# Mutations in a minibinder against a Rufibacter methionine sulfoxide reductase

The target is peptide-methionine (S)-S-oxide reductase from Rufibacter.

Target sequence: MRPPEQTTSVQNPVKGESSLVTFSMGCFWKPEALFGGVEGVQKTWVGYVGGDSDNPTYWNLGQHIETVQLEINTSLVSYRQLLDLFFTNHSPTKAPWKRQYTSAIFFRSPGQEEIIRQRIAQEEKKIQQKLFTLVLPFQKFYLAEERHQKWYLQRNPALRSELLKSFPNFPEFLNSTAASQLNAYLAGFWPKPKAEFLLQKMPLSEARKQIILAQPLLRNVAHCS

Starting binder: QDLRDFLDEAKADAYDFQYEMGELSKNPKSAEEIRDLRRKLRERMREALEYFRENGYSFDDIQ

Here is the predicted structure of the unmutated complex.
């Protein structure tokens, strides 16, 4: 799986065009699932951004930061809505224990930068604390190892095995909208009513589909307390 | 919440260490990479423990 080689500018004025959004908020497994459950987020990737070395890996990361990248339909979700989710789903009020887990927002336009800085000021005023979130220009996204993509989906060995039979180019499946949505549902971030529709079109046994549909939304409940 | 985020990050490191060690152990020529990976994990553990202490956490807080 590889990142998009050419990105449409996030300042693109045309309604409905794809846009790329790049966030760092600690370990990248949860945010990939969280954002994959948002209407208008079409694709998700996890990777490494912000360092000066080429071809980083999880254990040879240099100064790169764990990052989620989103492809969004701007007719369905706004950058500001995604920033709201960013700030309500982690607490960047302390320096990270390791640069890998830095809170950061990588802007792709002056317009994005302005929105980010306004939203940070609003959050700091609301919580009466300084945020440690870095605001940085985006330069290059390095796709993380395949085992890190769609973490929750891949942690079910039986499900993964069935998908491998139907998708011999498994990395291409992992890059799909369906994979992002299934990952979000399995992590508890996607509404159950839409899961039936998604699974209806998936090449999975009926027994597997019923097991998936029976899963409670435990992560949403656990994170609401 | 800061403690929970920290613990999730530490768990991710431990999981990926186990995965990478398993893959490296399949190749008999990986002795240097294995030593390097162990050194990197020890370094991360030191950093994590220092963060834990600096923020006044105790193992009772993990409950």
């Amino acid at each position: 799986m590889r990142p998009p080689e050419q990105t449409t500018s996030v300042q693109n004025p045309v309604k409905g065009e794809s846009s790329l959004v790049t966030f760092s908020m600690g370990c990248f497994w949860k945010p990939e699932a969280l954002f994959g459950g948002v209407e208008g987020v079409q694709k998700t990737w996890v990777g490494y951004v912000g360092g000066d070395s080429d071809n980083p890996t999880y254990w040879n990361l240099g100064q790169h930061i764990e990052t989620v990248q989103l492809e969004i339909n701007t007719s369905l979700v706004s950058y500001r809505q995604l920033l709201d989710l960013f700030f309500t789903n982690h607490s960047p009020t302390k320096a990270p224990w390791k640069r890998q887990y830095t809170s950061a927002i990588f802007f792709r336009s002056p317009g994005q930068e302005e929105i980010i800085r306004q939203r940070i000021a609003q959050e700091e005023k609301k919580i009466q604390q300084k945020l440690f979130t870095l605001v940085l220009p985006f330069q290059k996204f390095y796709l993380a190892e395949e085992r890190h993509q769609k973490w929750y989906l891949q942690r079910n060995p039986a499900l993964r095995s069935e998908l491998l039979k139907s998708f011999p180019n498994f990395p291409e499946f992992l890059n799909s909208t369906a994979a992002s949505q299934l990952n979000a549902y399995l992590a508890g971030f996607w509404p159950k009513p839409k899961a039936e529709f998604l699974l209806q079109k998936m090449p999975l046994s009926e027994a597997r589909k019923q097991i998936i549909l029976a899963q409670p939304l435990l992560r949403n409940v656990a994170h609401c307390s | 919440q800061d403690l929970r985020d920290f613990l999730d990050e530490a768990k991710a490191d431990a999981y990926d260490f186990q995965y990478e060690m398993g893959e490296l152990s399949k190749n008999p020529k990986s002795a240097e990479e294995i030593r390097d990976l162990r050194r990197k994990l020890r370094e991360r553990m030191r950093e994590a423990l220092e963060y834990f202490r600096e923020n006044g956490y105790s193992f009772d807080d993990i409950q």

All structures and binding outcomes here are computed predictions, not experimental measurements.

## p.Tyr19Trp + p.Glu47Tyr + p.Tyr51Ile

These mutations leave predicted binding about level with the reference, initially the starting binder. Trp19 keeps the old tyrosine's contact with target Arg147 and also reaches Gln154 and Arg160. Tyr47 trades a salt bridge with target Lys98 for a hydrogen bond to the Trp97 backbone, while Ile51 still rests on Trp97. Gains and losses may cancel, and nothing is retained.

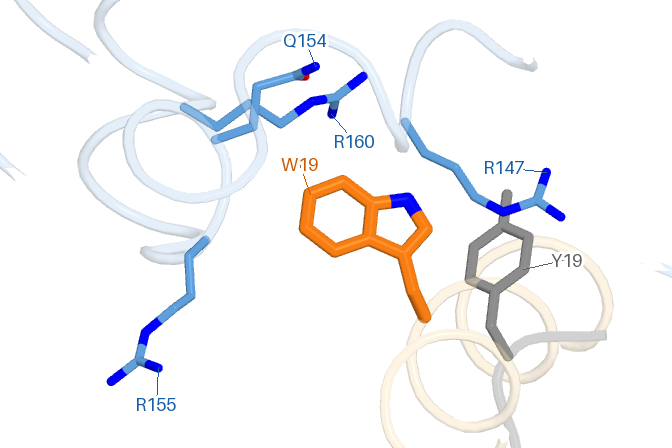
p.Tyr19Trp near target Arg147, Gln154 and Arg160, with the old side chain gray, the new one orange and target residues blue. Only one of the repeated predictions is pictured each time, with dashes for its possible hydrogen bonds; a bond that most other predictions lack is treated as absent in the text.

## p.Glu9Val + p.Ala12Leu + p.Asp13Ile + p.Arg44Thr

With these mutations, predicted binding suffers. Val9 and Ile13 give up hydrogen bonds to target Trp97, Tyr58 and Tyr101, and Thr44 loses the arginine's bonds to Tyr58 and Gln100. Leu12 covers more aromatic target surface than alanine, but this apparently cannot offset the lost polar contacts. The reference stands.

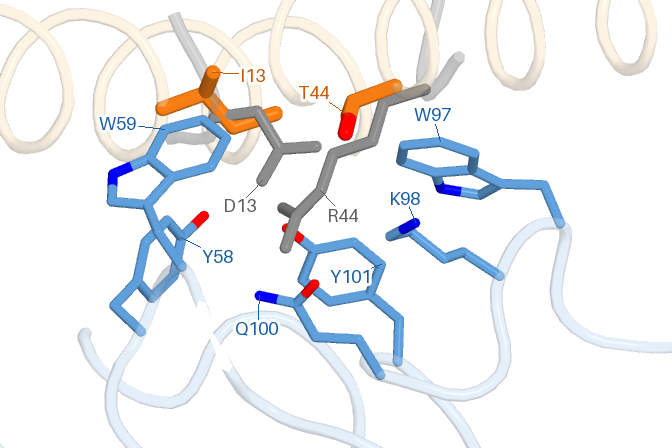
p.Arg44Thr and p.Asp13Ile with target Tyr58, Trp59, Trp97, Gln100 and Tyr101.

## p.Tyr15Asn + p.Leu37Ile + p.Lys40Met + p.Ala48Ile

Against the reference, this variant is at a large predicted disadvantage and is discarded. It has no reliable pose, so only the old contacts offer clues. Asn15 removes a ring lying against target Trp29, Trp151 and Arg155. Met40 cannot form the lysine's hydrogen bond to the target Trp59 backbone, and Ile48 may crowd target Trp97.

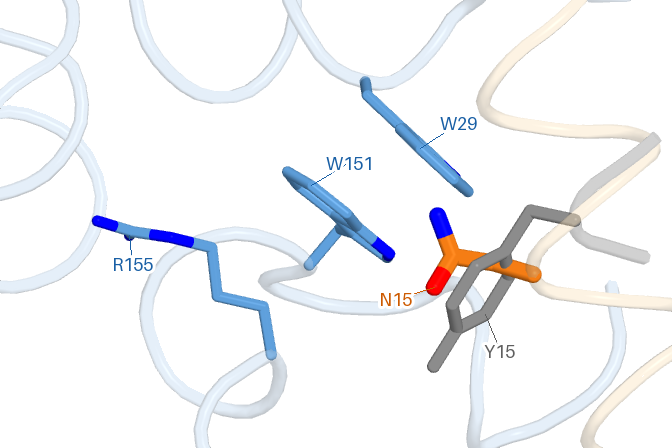
p.Tyr15Asn with target Trp29, Trp151 and Arg155.

## p.Glu9Thr + p.Lys11Arg + p.Leu41Phe

The outcome is a predicted gain in binding, and the variant becomes the reference. Thr9 preserves the hydrogen bond to target Trp97 and the packing against Cys27 and Tyr101, without placing a charge among these rings. Phe41 lies against target Trp59, which leucine only brushed, while Arg11 merely grazes target Trp29. Positions 9 and 41 are plausible contributors, though neither is isolated.

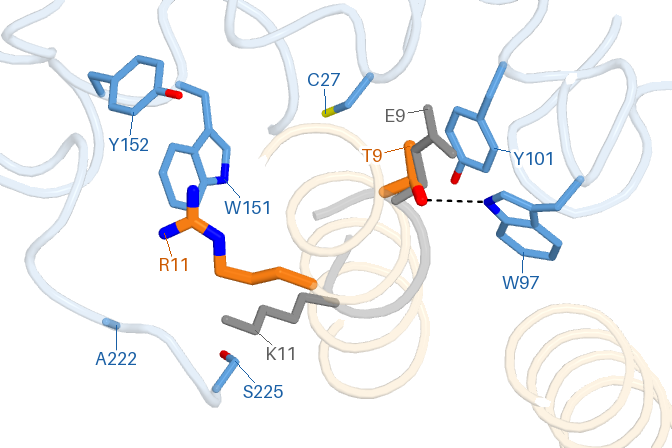
p.Glu9Thr and p.Lys11Arg with target Cys27, Trp97, Tyr101 and Trp151.

## p.Asp16Tyr + p.Phe17Trp + p.Arg44Leu + p.Asn55Tyr

After these mutations, the binder shows a large loss in predicted affinity and is set aside. Tyr16 touches more of the target, but forfeits the aspartate's salt bridge with Arg147 and hydrogen bond to Trp59. Leu44 and Tyr55 also shed hydrogen bonds, and Trp17 simply remains against target Trp59. Bulk seems a poor substitute for matched polar groups here.

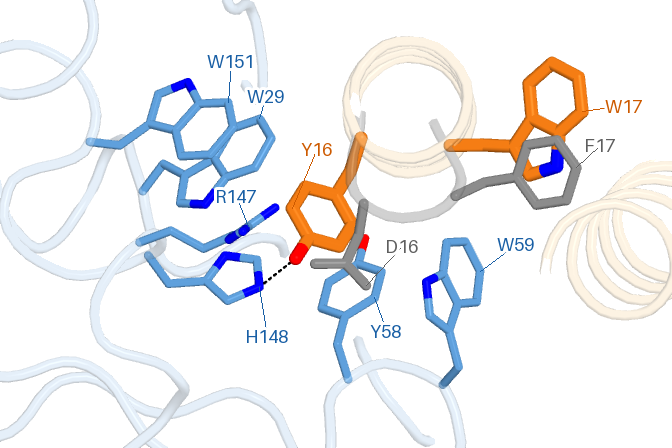
p.Asp16Tyr and p.Phe17Trp with target Tyr58, Trp59, Arg147 and His148.

## p.Glu20Met + p.Arg44Ala

This pair is a predicted improvement on the reference and replaces it. Met20 packs against target Arg147 in place of a salt bridge. Ala44 abandons the arginine's hydrogen bonds and touches only target Trp97, but also removes a positive charge beside target Lys98. Relief of that repulsion may help. Thr44 and Leu44 removed the charge too, so their accompanying mutations or greater size may explain their poorer showing.

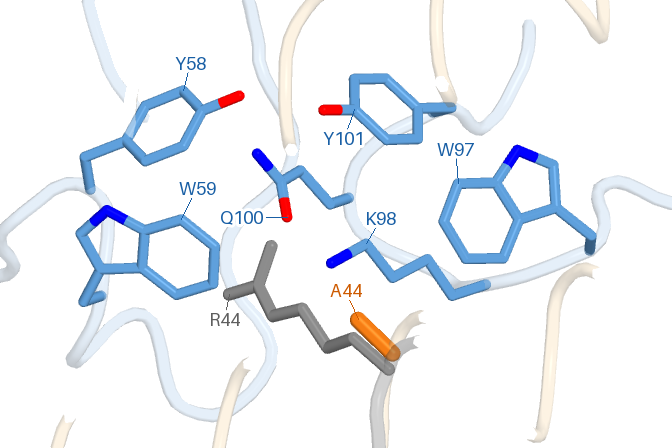
p.Arg44Ala with target Tyr58, Trp59, Trp97, Lys98 and Gln100.

## p.Gln1Met + p.Asp13His + p.Tyr57Trp + p.Phe59Leu

Predicted binding improves with these mutations, which are carried forward. Met1 shifts from the glutamine's place by target His90 and Ser91, forming backbone hydrogen bonds with Lys94 and Ala95 and resting on Pro96. His13 loses the aspartate's links to target Tyr58 and its salt bridge with Lys98, but packs against Trp59, Lys98 and Tyr101 while still hydrogen-bonding to Tyr101. A polar ring may suit this mixed surface. Binder Trp57 loses a hydrogen bond to target Lys94, and neither it nor binder Leu59 makes lasting contact.

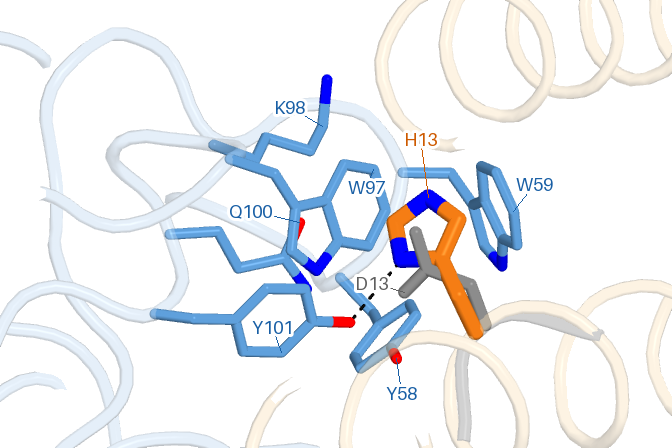
p.Asp13His with target Tyr58, Trp59, Lys98 and Tyr101.

## p.Asp8Val + p.His13Phe + p.Met20Asp + p.Tyr51Leu

In predicted binding, the advantage goes to the reference, which stays. Phe13 keeps a ring but cannot hydrogen-bond to target Tyr101. Val8 largely releases the target's C-terminal His223 to Ser225, and Leu51 loses target Ala95 and Pro96. Asp20 restores a salt bridge with target Arg147, apparently without making up for these losses.

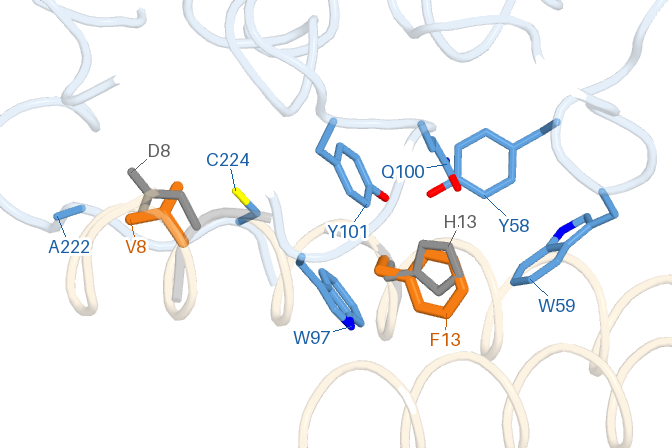
p.His13Phe and p.Asp8Val with target Trp59, Trp97, Tyr101 and Cys224.

## p.Phe17Asp + p.Lys40Asn + p.Phe41Leu + p.Asn55Asp

The outcome is a large predicted loss of binding, with no dependable pose, and the variant is dropped. Binder Phe17, Lys40 and Phe41 all lie against target Trp59 in the reference, so shrinking them together plausibly uncovers that ring. Asp55 replaces a hydrogen-bond partner of target Lys94, with unknown effect.

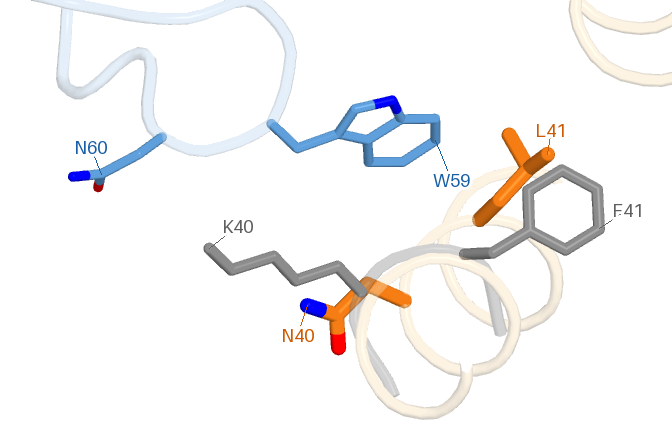
p.Lys40Asn and p.Phe41Leu, overlaid on the reference pose, with target Trp59 and Asn60.

## p.Ala10Tyr + p.Phe41Tyr + p.Glu47Ala

After these mutations, predicted affinity is on a par with the reference, which is kept. Tyr41 covers target Trp59 as phenylalanine does, and Tyr10, like alanine, only skims target Trp97. Ala47 loses the salt bridge with target Lys98 and most contact with Trp97, suggesting that the glutamate is dispensable in this combination.

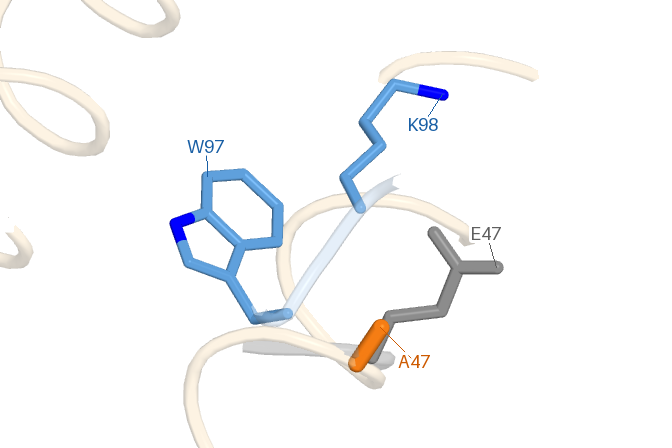
p.Glu47Ala with target Trp97 and Lys98.

## p.Asp2Ser + p.Asp8Glu + p.Thr9Ser

This set brings no predicted change from the reference and is not adopted. Ser9 keeps the hydrogen bond to target Trp97, although it loses Gly26 and Cys27. Glu8 leaves the target's C-terminus for a salt bridge with Lys30, and Ser2 loses the hydrogen bond to target Ser91. The bond to Trp97 may matter more than these peripheral contacts.

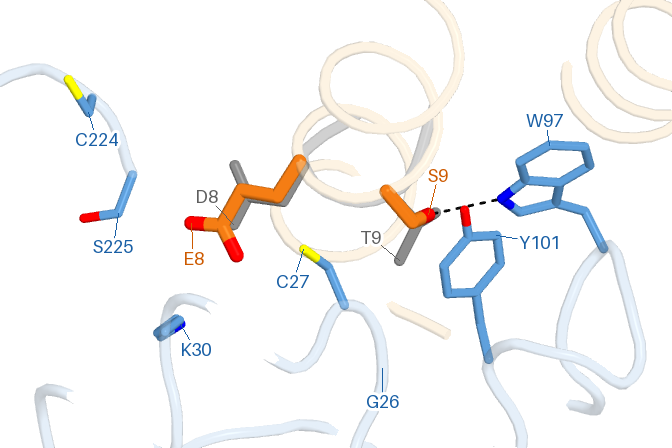
p.Thr9Ser and p.Asp8Glu with target Cys27, Lys30, Trp97 and Ser225.

## p.Arg11Tyr + p.Leu37Ile + p.Tyr51Phe

Predicted binding is essentially unaffected, so the reference stands. Phe51 loses the hydrogen bond to the target Ala95 backbone but still covers Ala95, Pro96 and Trp97, suggesting that the ring matters more than the hydroxyl. Tyr11 scarcely reaches target Trp151. Ile37 meets target Trp59 as leucine does, making it an unlikely cause of the earlier loss involving it.

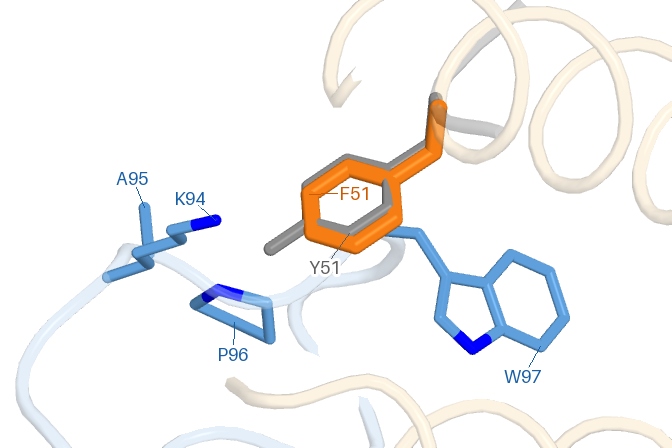
p.Tyr51Phe with target Ala95, Pro96 and Trp97.

## p.Tyr15His + p.Met20Phe

This variant and the reference tie in predicted binding, and neither mutation is kept. His15 retains target Trp29 but loses Trp151, while Phe20 moves from target Arg147 to Trp59. Both positions appear to tolerate these rings, although the effects could offset each other.

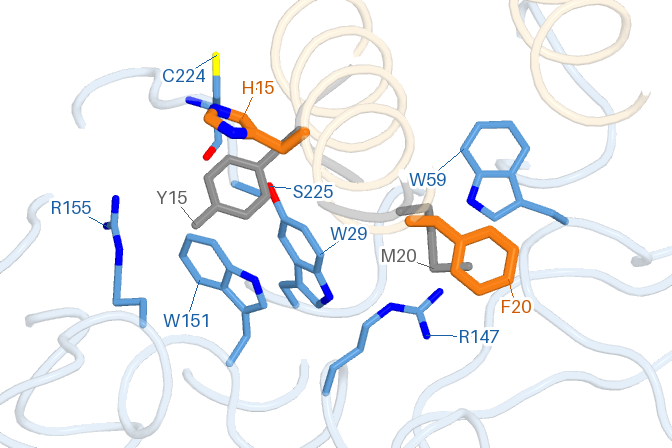
p.Tyr15His and p.Met20Phe with target Trp29, Trp59, Arg147 and Trp151.

## p.Asp5Thr + p.Met20Tyr + p.Phe41Leu

The outcome is a steep predicted loss of binding, and the variant, which cannot be placed reliably, is rejected. Thr5 replaces an aspartate that touches target His90 and hydrogen-bonds to the Ser91 backbone. Leu41 probably reduces cover of target Trp59, yet the starting binder accommodates it, and Tyr20 resembles the tolerated Phe20. The contacts do not explain so large a drop.

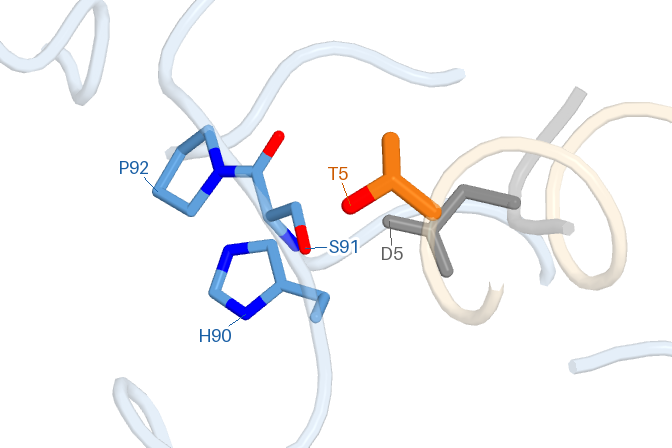
p.Asp5Thr, overlaid on the reference pose, with target His90, Ser91 and Pro92.

## p.Thr9Phe + p.Tyr15Phe + p.Phe17Asp

After these mutations, predicted affinity falls far below the reference, again without a trustworthy pose. Phe9 cannot hydrogen-bond to target Trp97 and may be too large for the space by Gly26, Cys27 and Tyr101. Asp17 substitutes a charge for a ring against target Trp59, while Phe15 only removes a hydroxyl. None is retained.

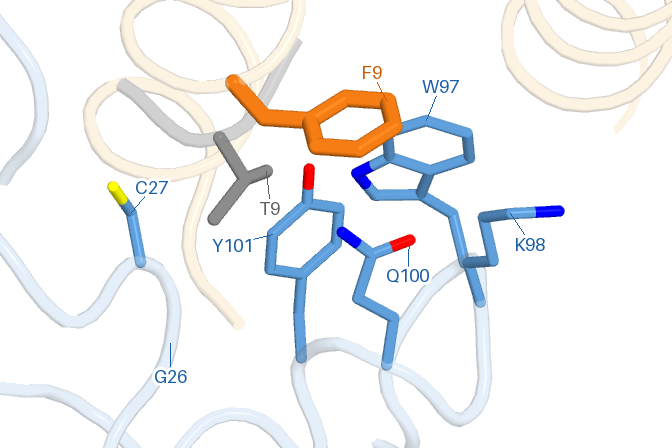
p.Thr9Phe, overlaid on the reference pose, with target Gly26, Cys27, Trp97 and Tyr101.

## The best design and what the predictions favor

The best design carries p.Gln1Met + p.Glu9Thr + p.Lys11Arg + p.Asp13His + p.Glu20Met + p.Leu41Phe + p.Arg44Ala + p.Tyr57Trp + p.Phe59Leu. It is predicted to bind far better than the starting binder, with a confidently modelled interface.

Final binder: MDLRDFLDTARAHAYDFQYMMGELSKNPKSAEEIRDLRRKFREAMREALEYFRENGWSLDDIQ

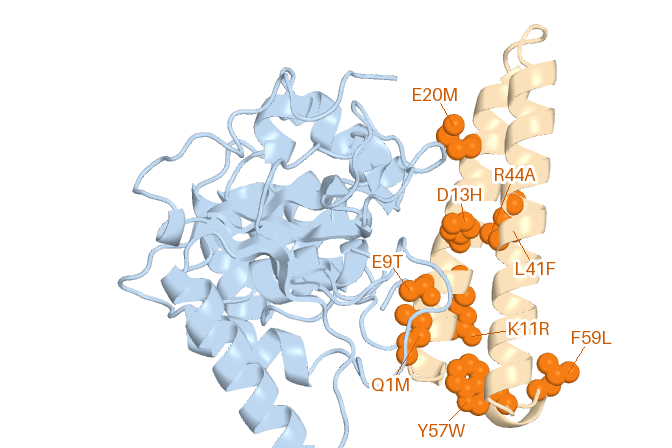
The final complex, with the target pale blue, the binder pale orange and side chains that differ from the start as orange spheres.

Because mutations were tested in groups, individual preferences are inferences. The predictions favor covering the target's tryptophans. Binder Phe17, Leu37, Lys40 and an aromatic residue at 41 surround Trp59. Binder Phe6, Ala44, Ala48 and a ring at 51 meet Trp97, and Tyr15 spans Trp29 and Trp151.

Along the binder's first helix, they favor well-placed polar groups: a small hydroxyl residue at 9 for target Trp97, histidine at 13 for target Tyr101, and aspartate at 16 for target Trp59 and Arg147. Binder Met1 and Asp5 hold the target loop from His90 to Pro96, while positions 10, 11 and 47 appear more permissive.

The predictions argue against purely hydrophobic side chains at binder positions 9 and 13, bulk at 16, aspartate at 17, and stripping away the packing around target Trp59.